# Variants of a minibinder against pyridoxamine 5'-phosphate oxidase

The target is a bacterial pyridoxamine 5'-phosphate oxidase.

Target sequence: MAEFDADFVNTINLPGRIGVLATADADGKPNAAYFGSPRLNEDGQLVMGMMENHSLANLEANPYAVFFTVKEAPVGFNTPGWRLYLECKQIDREGELLAQVKQAIASAVGEDAAAGIKAGVLFEVTRVRPLVDMSKG

Starting binder sequence: SERERVFREQSRELLRELRKLPKDAKAREAAALVERYLADPGKATEEELQRIARAIDFQFDNMYFN

A model of the two together, with the target as the first chain:
Amino acid sequence: MAEFDADFVNTINLPGRIGVLATADADGKPNAAYFGSPRLNEDGQLVMGMMENHSLANLEANPYAVFFTVKEAPVGFNTPGWRLYLECKQIDREGELLAQVKQAIASAVGEDAAAGIKAGVLFEVTRVRPLVDMSKG
Amino acid sequence: SERERVFREQSRELLRELRKLPKDAKAREAAALVERYLADPGKATEEELQRIARAIDFQFDNMYFN
């Protein structure tokens, strides 16, 4: 179970920040797609809803992913940004996780907007790296 | 600023989508918030801006940008 300080959580969960999810199929062929809505929950897990898309298909065949974030563009040396290395632990096409993600969408933009979401997805965060990694090693 | 201009453009697109749902109470609530913001952007609180940004995040994920 990952413990993250409040500033980190607020950075990852900041509305309007740029987010990209990288996934791969069973053969390792990559895909990258923009997702603005993923959020860390109280247990430090990344949660999102997904439509029937290539990212979801990849996660069903390969649980490993990376969530790439940056607060804003243009990106400078000090712009907050992170890479979250992920393992998909749960894909709910029915049940509580799906209901939770649809309710969040419905509360923000209405129930009809939530209708396109086909899965609730939960990830464990296994590694965190800064977006701009200035280390040599 | 350019970021403010882009945010206004995103807010207008969100409003267009919300108006397609005239019978949804939450969509109407969100639309009213966006309308107030666009009418006088300087009066929006940080909380209101974050609510609009969060709604835009959901719109992006539901409009086939991924």

All structures and binding outcomes described here are computed predictions, and none has been measured in an experiment.

## The third helix and the target's loops

The first candidate carries N62R, in the binder's third helix, and predicted binding is stronger. N62 only grazes target M51, I105, A113 and I117. The longer arginine rests against target A113 and hydrogen bonds to its backbone, so the benefit probably comes from reaching a surface that asparagine leaves mostly unused. Elsewhere, binder D24 gains a hydrogen bond to the backbone of target D112 and binder F65 meets target M51, while binder R54 leaves target P15. N62R becomes part of the baseline.

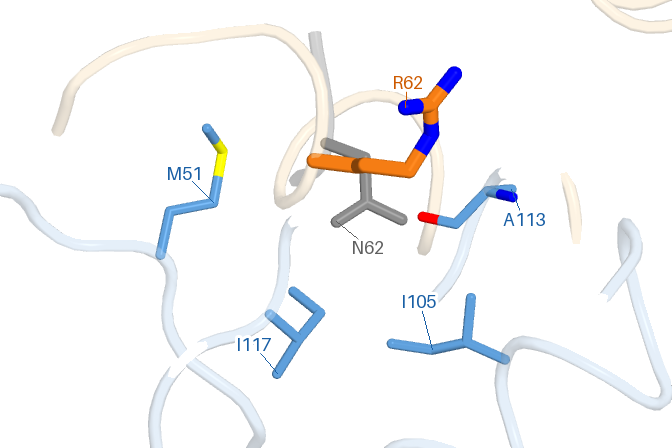
N62R, with the old side chain in gray, the new one in orange, and target M51, I105, A113 and I117 in blue. Here and below, any dashes link polar atoms that lie close in one sampled model; the discussion ignores those that don't recur across predictions.

Combining K26G, in the second helix, with R62L leaves the modelled interface about as good as before. Binder position 26 only skims the target as either lysine or glycine. L62 cannot make arginine's side-chain hydrogen bond, but it lies against the nonpolar target residues M51, A113 and I117, which may compensate. Neither mutation is carried forward.

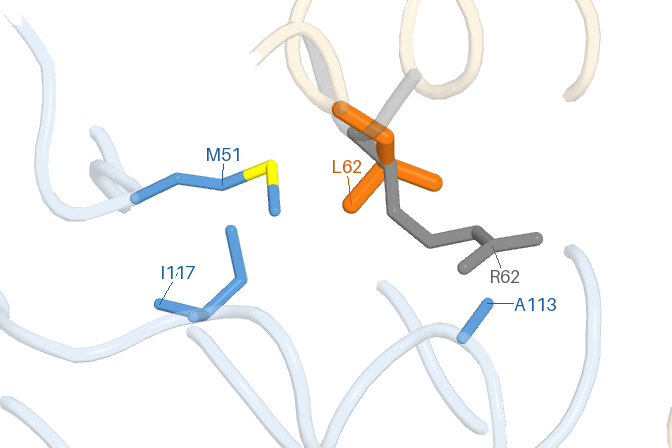
R62L beside target M51, A113 and I117.

D57T, in the third helix, is predicted to be damaging. Binder D57 hydrogen bonds to the backbone of target G16 and sits against target G36. Threonine touches target G36 and S37 but drops the G16 bond. Binder R62 also exchanges its bond to target A113 for a salt bridge with target D112. The added contacts apparently do not repay the lost backbone bonds, and the baseline keeps D57.

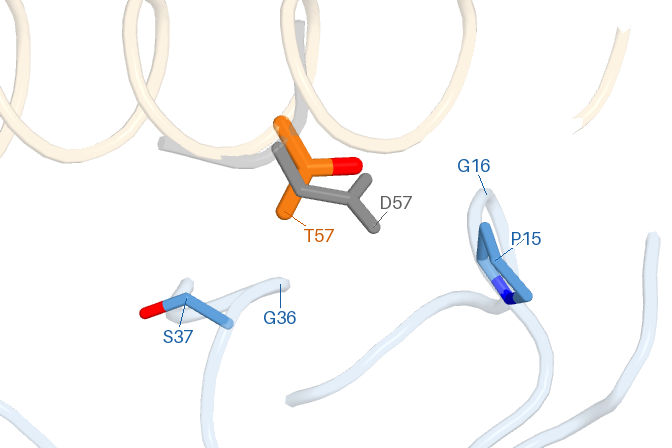
D57T among target P15, G16, G36 and S37.

With D57Q at the same position, predicted binding is weaker. Glutamine is longer and uncharged, and it bonds to the backbone of target G36 in place of G16. Binder R54 picks up a bond to the backbone of target S37, while R62 loses its bond to target A113. This suggests that hydrogen bonds in this region are not interchangeable.

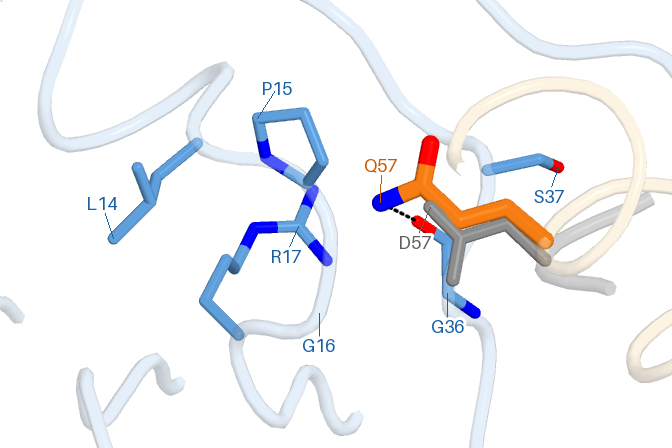
D57Q with the target stretch from L14 to R17, plus G36 and S37.

The next candidate pairs D61F with N66E, and the modelled interface deteriorates sharply. In the baseline, binder D61, on the third helix, hydrogen bonds to the backbone of target G36 and S37 and to the S37 side chain. N66, at the binder's C-terminus, bonds to target N31, Y34 and S55. The variant cannot be placed reliably, so its contacts are unknown. Phenylalanine has no way to reproduce aspartate's hydrogen bonds, which is a plausible cause, but N66E may contribute too.

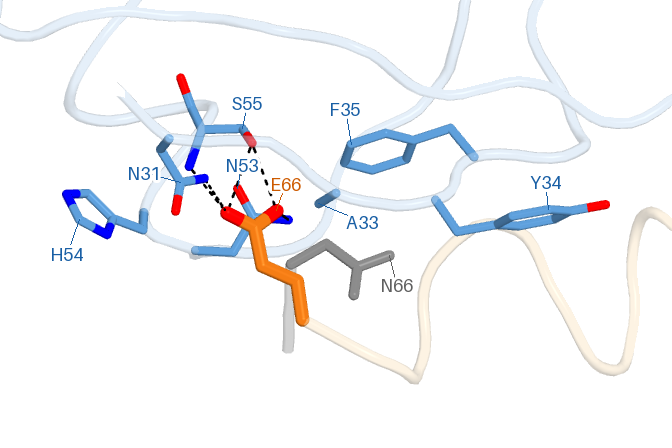
N66E near target N31, A33, Y34, F35 and S55.

L18Y together with D57T is predicted to be severely damaging. Binder L18, in the first helix, normally rests on target V109, a good match of aliphatic side chains. No dependable binding arrangement emerges for the variant. Because D57T alone costs less, the bulkier, more polar tyrosine probably adds to the harm, although it is not tested separately.

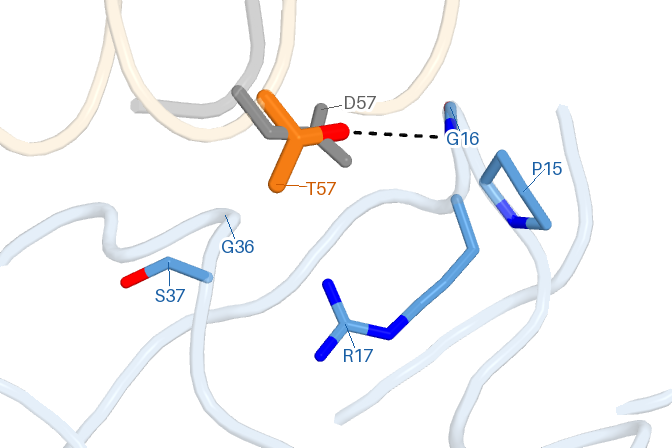
D57T with target P15, G16, R17, G36 and S37.

On its own, R62L is predicted to be tolerated, with no clear gain or loss. Leucine again gives up the bond to the backbone of target A113 and makes contact with target M51, A113 and I117. Nonpolar packing seems to serve this patch about as well as arginine's mixture of packing and hydrogen bonding. The baseline retains R62.

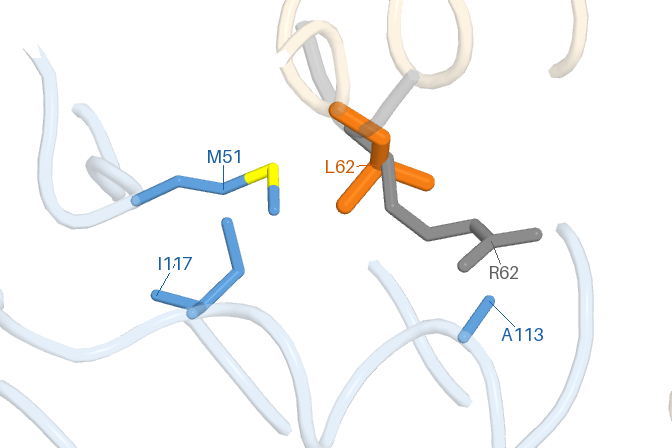
The single mutation R62L, shown with target M51, A113 and I117.

## Around the target's helices and the neighbouring loops

A27I, in the binder's second helix, makes predicted binding weaker. Alanine only brushes target V109 and G110, and isoleucine finds no consistent partner. The losses appear in the adjacent binder loop: L21 leaves target D112, and D24 loses its contact with target G110 and its bond to the backbone of E111. The larger, branched side chain may displace this loop, which would explain why a position with so little direct contact matters.

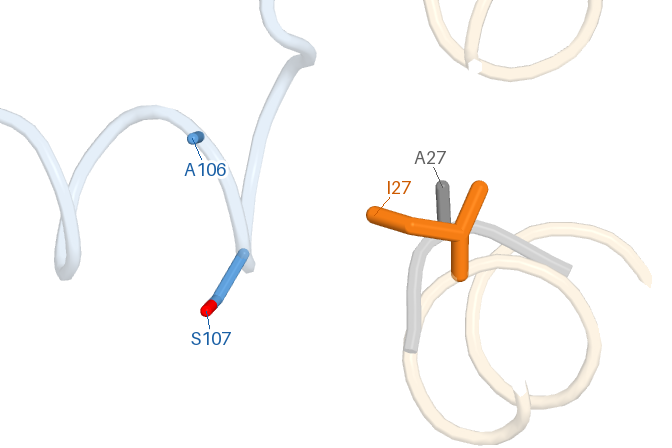
A27I near target A106 and S107, with the old binder superimposed on the new pose.

When A55L and D61E are made together in the third helix, predicted binding is much weaker. Binder A55 lies just within reach of target A108 and V109, while D61 bonds to the target loop at G36 and S37. The variant's position on the target is too uncertain to assign contacts. Leucine may crowd the target helix, or glutamate's extra methylene may carry the carboxylate past its partners. This pair cannot distinguish the two explanations.

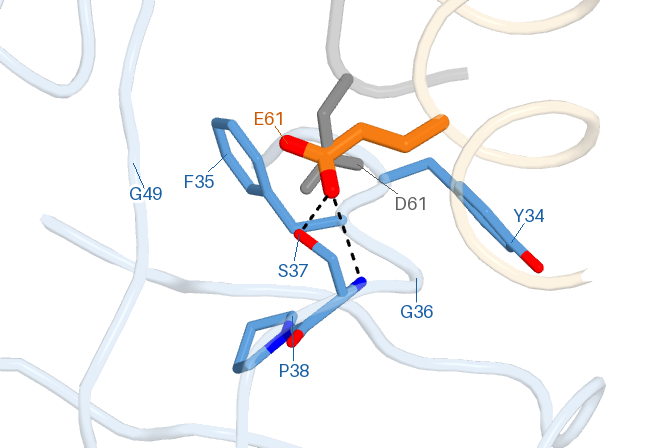
D61E alongside target residues Y34 through P38 and G49.

The modelled interface deteriorates greatly with D24Y and N66T, which alter separate binder loops. Baseline D24 touches target G110 and bonds to the backbone of E111 and D112, despite lying near the negative charge of D112. Binder N66 lies against target A33 and F35, and its side chain bonds to the backbone of Y34. With no trustworthy model of the new complex, disruption at either site is only a possible explanation.

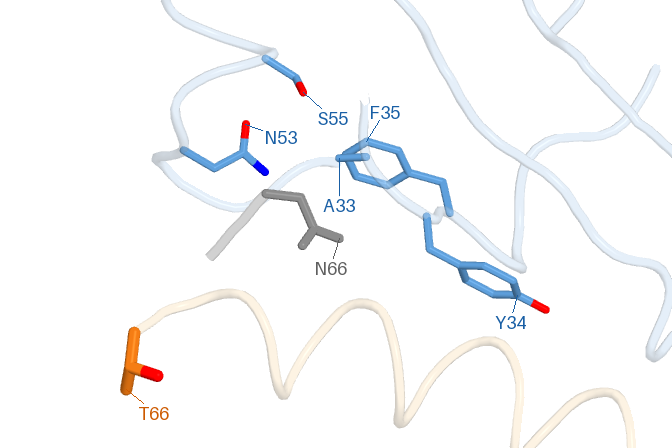
N66T with target A33, Y34, F35, N53 and S55, the variant overlaid on the earlier design's pose.

F58I, in the third helix, leaves predicted binding essentially unchanged. The phenylalanine ring spans target S37, A104, I105 and A108, whereas isoleucine keeps only I105. The ring's broader coverage therefore seems dispensable, at least while contact with I105 remains. F58 stays in the baseline.

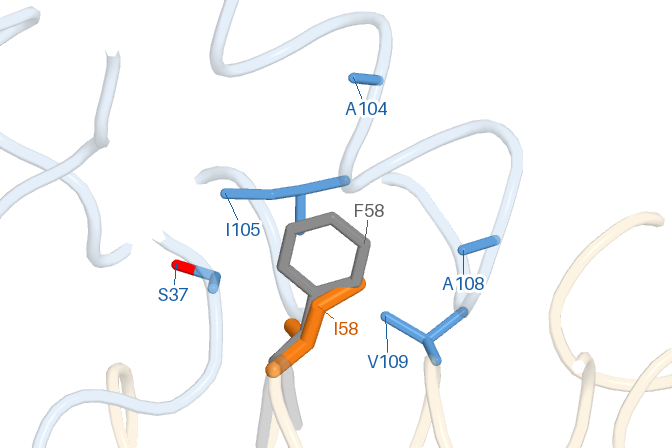
F58I facing target S37, A104, I105, A108 and V109.

A candidate with D24N and R62F is predicted to be highly damaging. Both original residues hydrogen bond to the target backbone, D24 at E111 and D112 and R62 at A113. Asparagine removes a charge that can favor backbone NH groups, and phenylalanine introduces a rigid ring unable to make arginine's bond. Disturbing both holds on the same target segment may be too much, but the variant has no reliable docked structure and neither mutation can be singled out.

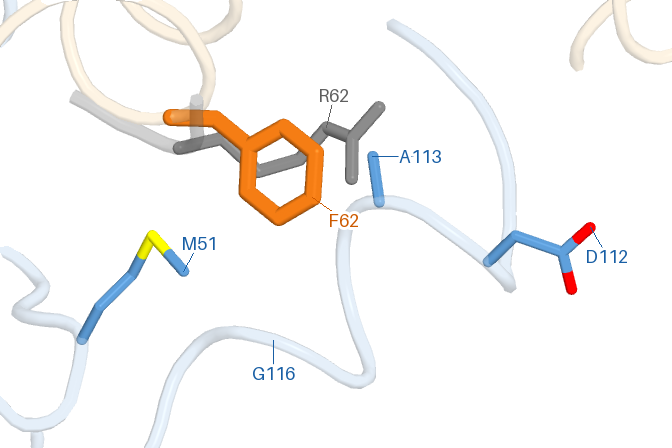
R62F next to target M51, D112, A113 and G116.

## The site beside target G16 and G36

With D57V and F58Y, the modelled interface deteriorates. Valine touches target P15, G36 and S37, but its side chain cannot bond to G16. Tyrosine covers much the same surface as phenylalanine, exchanging target A104 for V109. As with D57T, binder R62 swaps its backbone bond for a salt bridge to target D112. The resemblance points toward position 57, though the tyrosine's effect is not isolated.

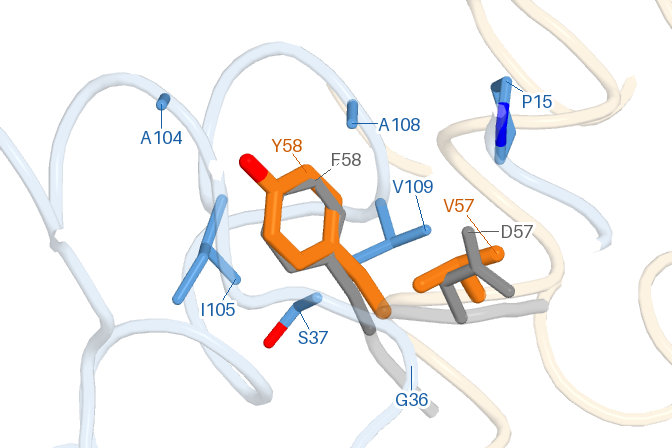
D57V and F58Y with target P15, G36, S37, A104, I105, A108 and V109.

Predicted binding is also weaker for D57S. Serine remains against target G36 but makes no bond to G16, perhaps because its hydroxyl falls short. Binder R62 again loses its bond to target A113, and binder F65 moves off target M51. A small polar group does not appear to substitute for the carboxylate.

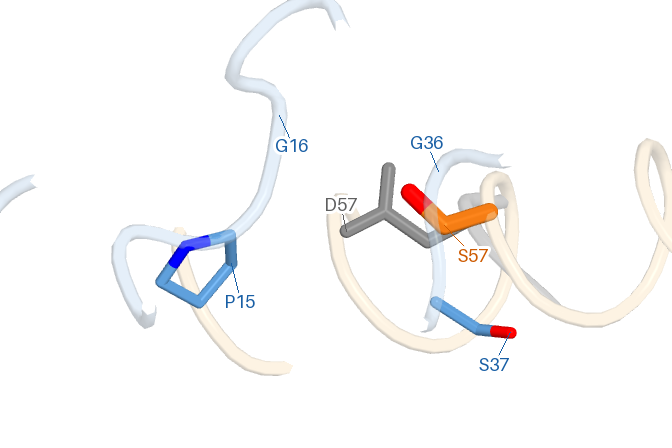
D57S surrounded by target P15, G16, G36 and S37.

D57A, which trims the side chain to a methyl group, is predicted to be damaging. Contact with target G36 persists and the G16 bond disappears. Here binder R62 keeps its bond to target A113, so losing that bond cannot explain the whole series. Every replacement at position 57 lacks both the negative charge and the G16 bond, making these the likeliest reasons aspartate is favored. The baseline still carries only N62R.

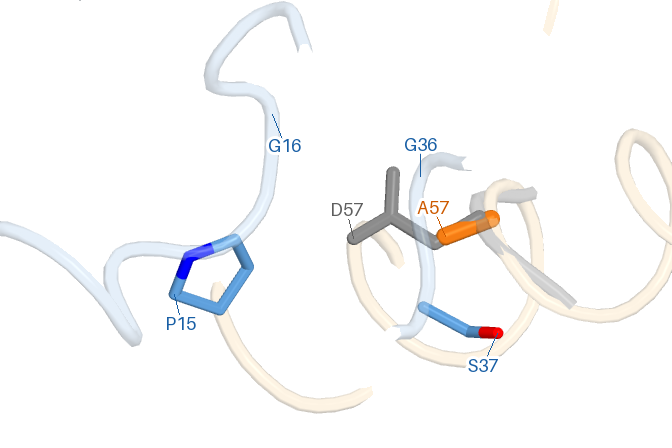
D57A and target residues P15, G16, G36 and S37.

## The binder's C-terminal region and the loop facing target D112

R62L combined with F65S improves the modelled interface. L62 settles against target M51 and A113. In the binder's terminal loop, F65 had touched target M51, whereas serine lies against target F35. Binder A55 gains contact with target A108, while N66 gives up target N31 and A33. Since R62L alone is neutral, the gain seems to come from F65S, at least in the presence of leucine. The smaller side chain may let the tail sit more comfortably. Both mutations enter the baseline.

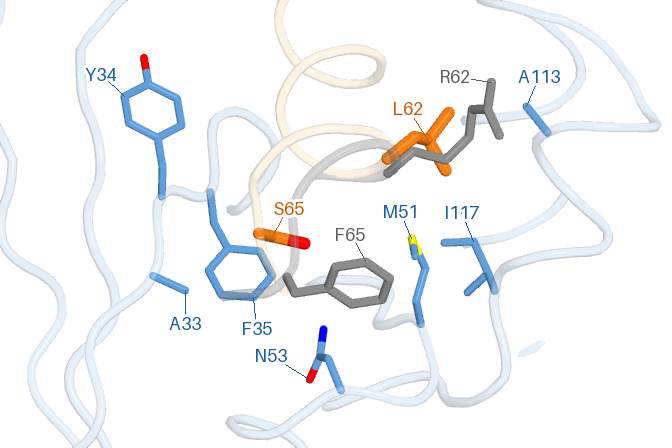
F65S and R62L with target A33, Y34, F35, M51, N53, A113 and I117, the old binder aligned onto the new pose.

L21W, in the loop after the binder's first helix, is predicted to be advantageous. Leucine and tryptophan both lean on target D112, so the direct contacts do little to explain the gain. Binder D24 now rests on target D112 in place of E111 and L62 reaches target I117, while A55 and S65 lose target A108 and F35, respectively. The large ring may subtly reseat the binder. W21 is carried forward.

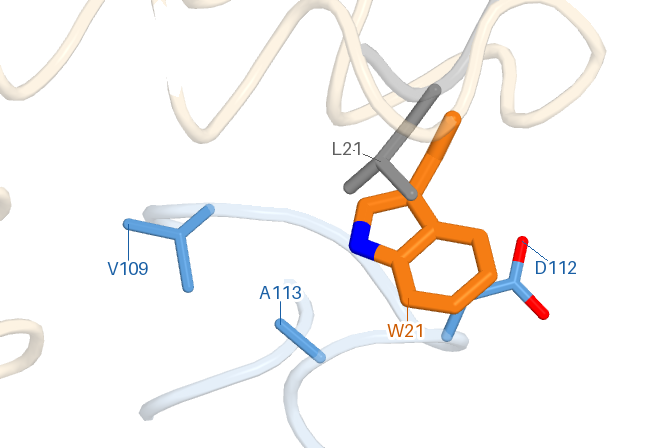
L21W beside target V109, D112 and A113.

Y64I, near the end of the third helix, is predicted to be tolerated, with no net change. Tyrosine contacts target M51, whereas isoleucine contacts target Y34. Binder N66 loses its bonds to target Y34 and S55 and its contact with F35. Either the new packing compensates or those tail contacts contribute little. The baseline keeps Y64.

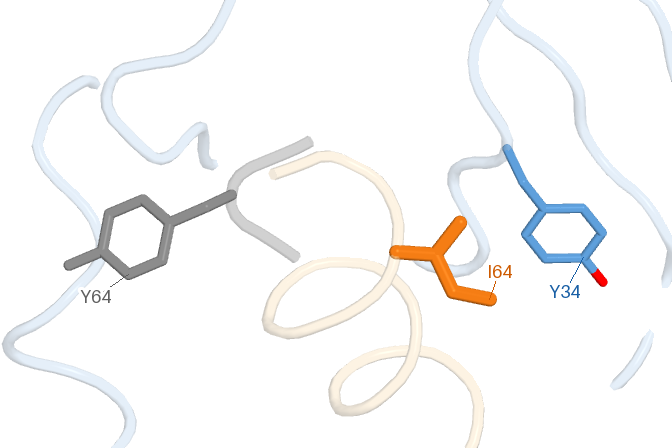
Y64I and target Y34, with the old binder placed over the new pose.

W21S and F58H together make predicted binding stronger. Serine keeps contact with target D112 and adds a hydrogen bond to it, a natural pairing of hydroxyl and carboxylate. Histidine retains target S37 and I105 while releasing A104 and A108. Binder R54 and A55 regain target P15 and A108, respectively, and binder L62 and Y64 lose target I117 and M51. The new hydrogen bond is an attractive explanation, but neither mutation is tested alone. Both join the baseline.

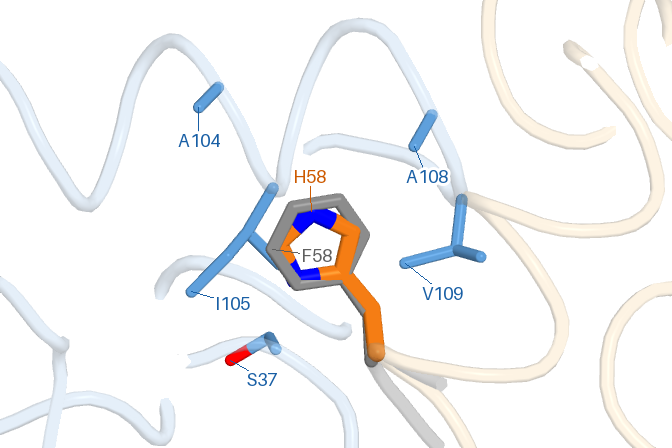
F58H with target S37, A104, I105, A108 and V109.

## The whole interface

The best design of the series differs from the start by L21S, F58H, N62L and F65S. Its predicted binding is much stronger than that of the starting design, and its interface is modelled with confidence.

Final binder sequence: SERERVFREQSRELLRELRKSPKDAKAREAAALVERYLADPGKATEEELQRIARAIDHQFDLMYSN

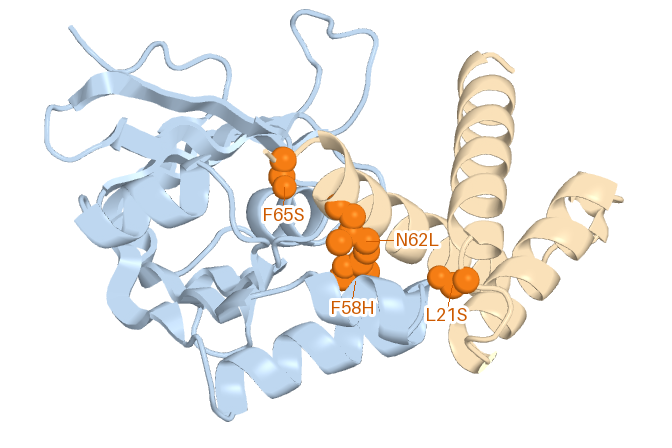
The complete final complex, with the target in pale blue, the binder in pale orange, and side chains that differ from the start as orange spheres.

The predictions favor a third helix that presents short acidic side chains to the target's loop backbone. The evidence is clearest for binder D57, which bonds to target G16 and, in the starting and final models, forms a salt bridge with target R39. Binder D61 bonds to target G36 and S37 and also looks important, although it is only ever replaced alongside another mutation. The same caution applies to binder D24, which holds the backbone of target E111 and D112.

Around these anchors, the models favor a side chain at binder position 62 that reaches target A113, with leucine and arginine serving about equally. Position 58 accepts phenylalanine, isoleucine or histidine, all of which touch target I105. Serine is preferred to phenylalanine at position 65 alongside L62. Position 21, facing target D112, does well with tryptophan, or with serine when paired with H58. Binder L18 and F60 supply nonpolar contact with target V109 and Y34, and binder R3 pairs with target E72, though F60 and R3 are never varied.

The predictions argue against replacing binder D57 with an uncharged residue or enlarging A27 to isoleucine. Less directly, the paired mutations warn against altering binder D24, D61 or N66 and against adding bulk at L18 or A55. Extra packing on this target is unlikely to help in the models if it costs the aspartates their backbone hydrogen bonds.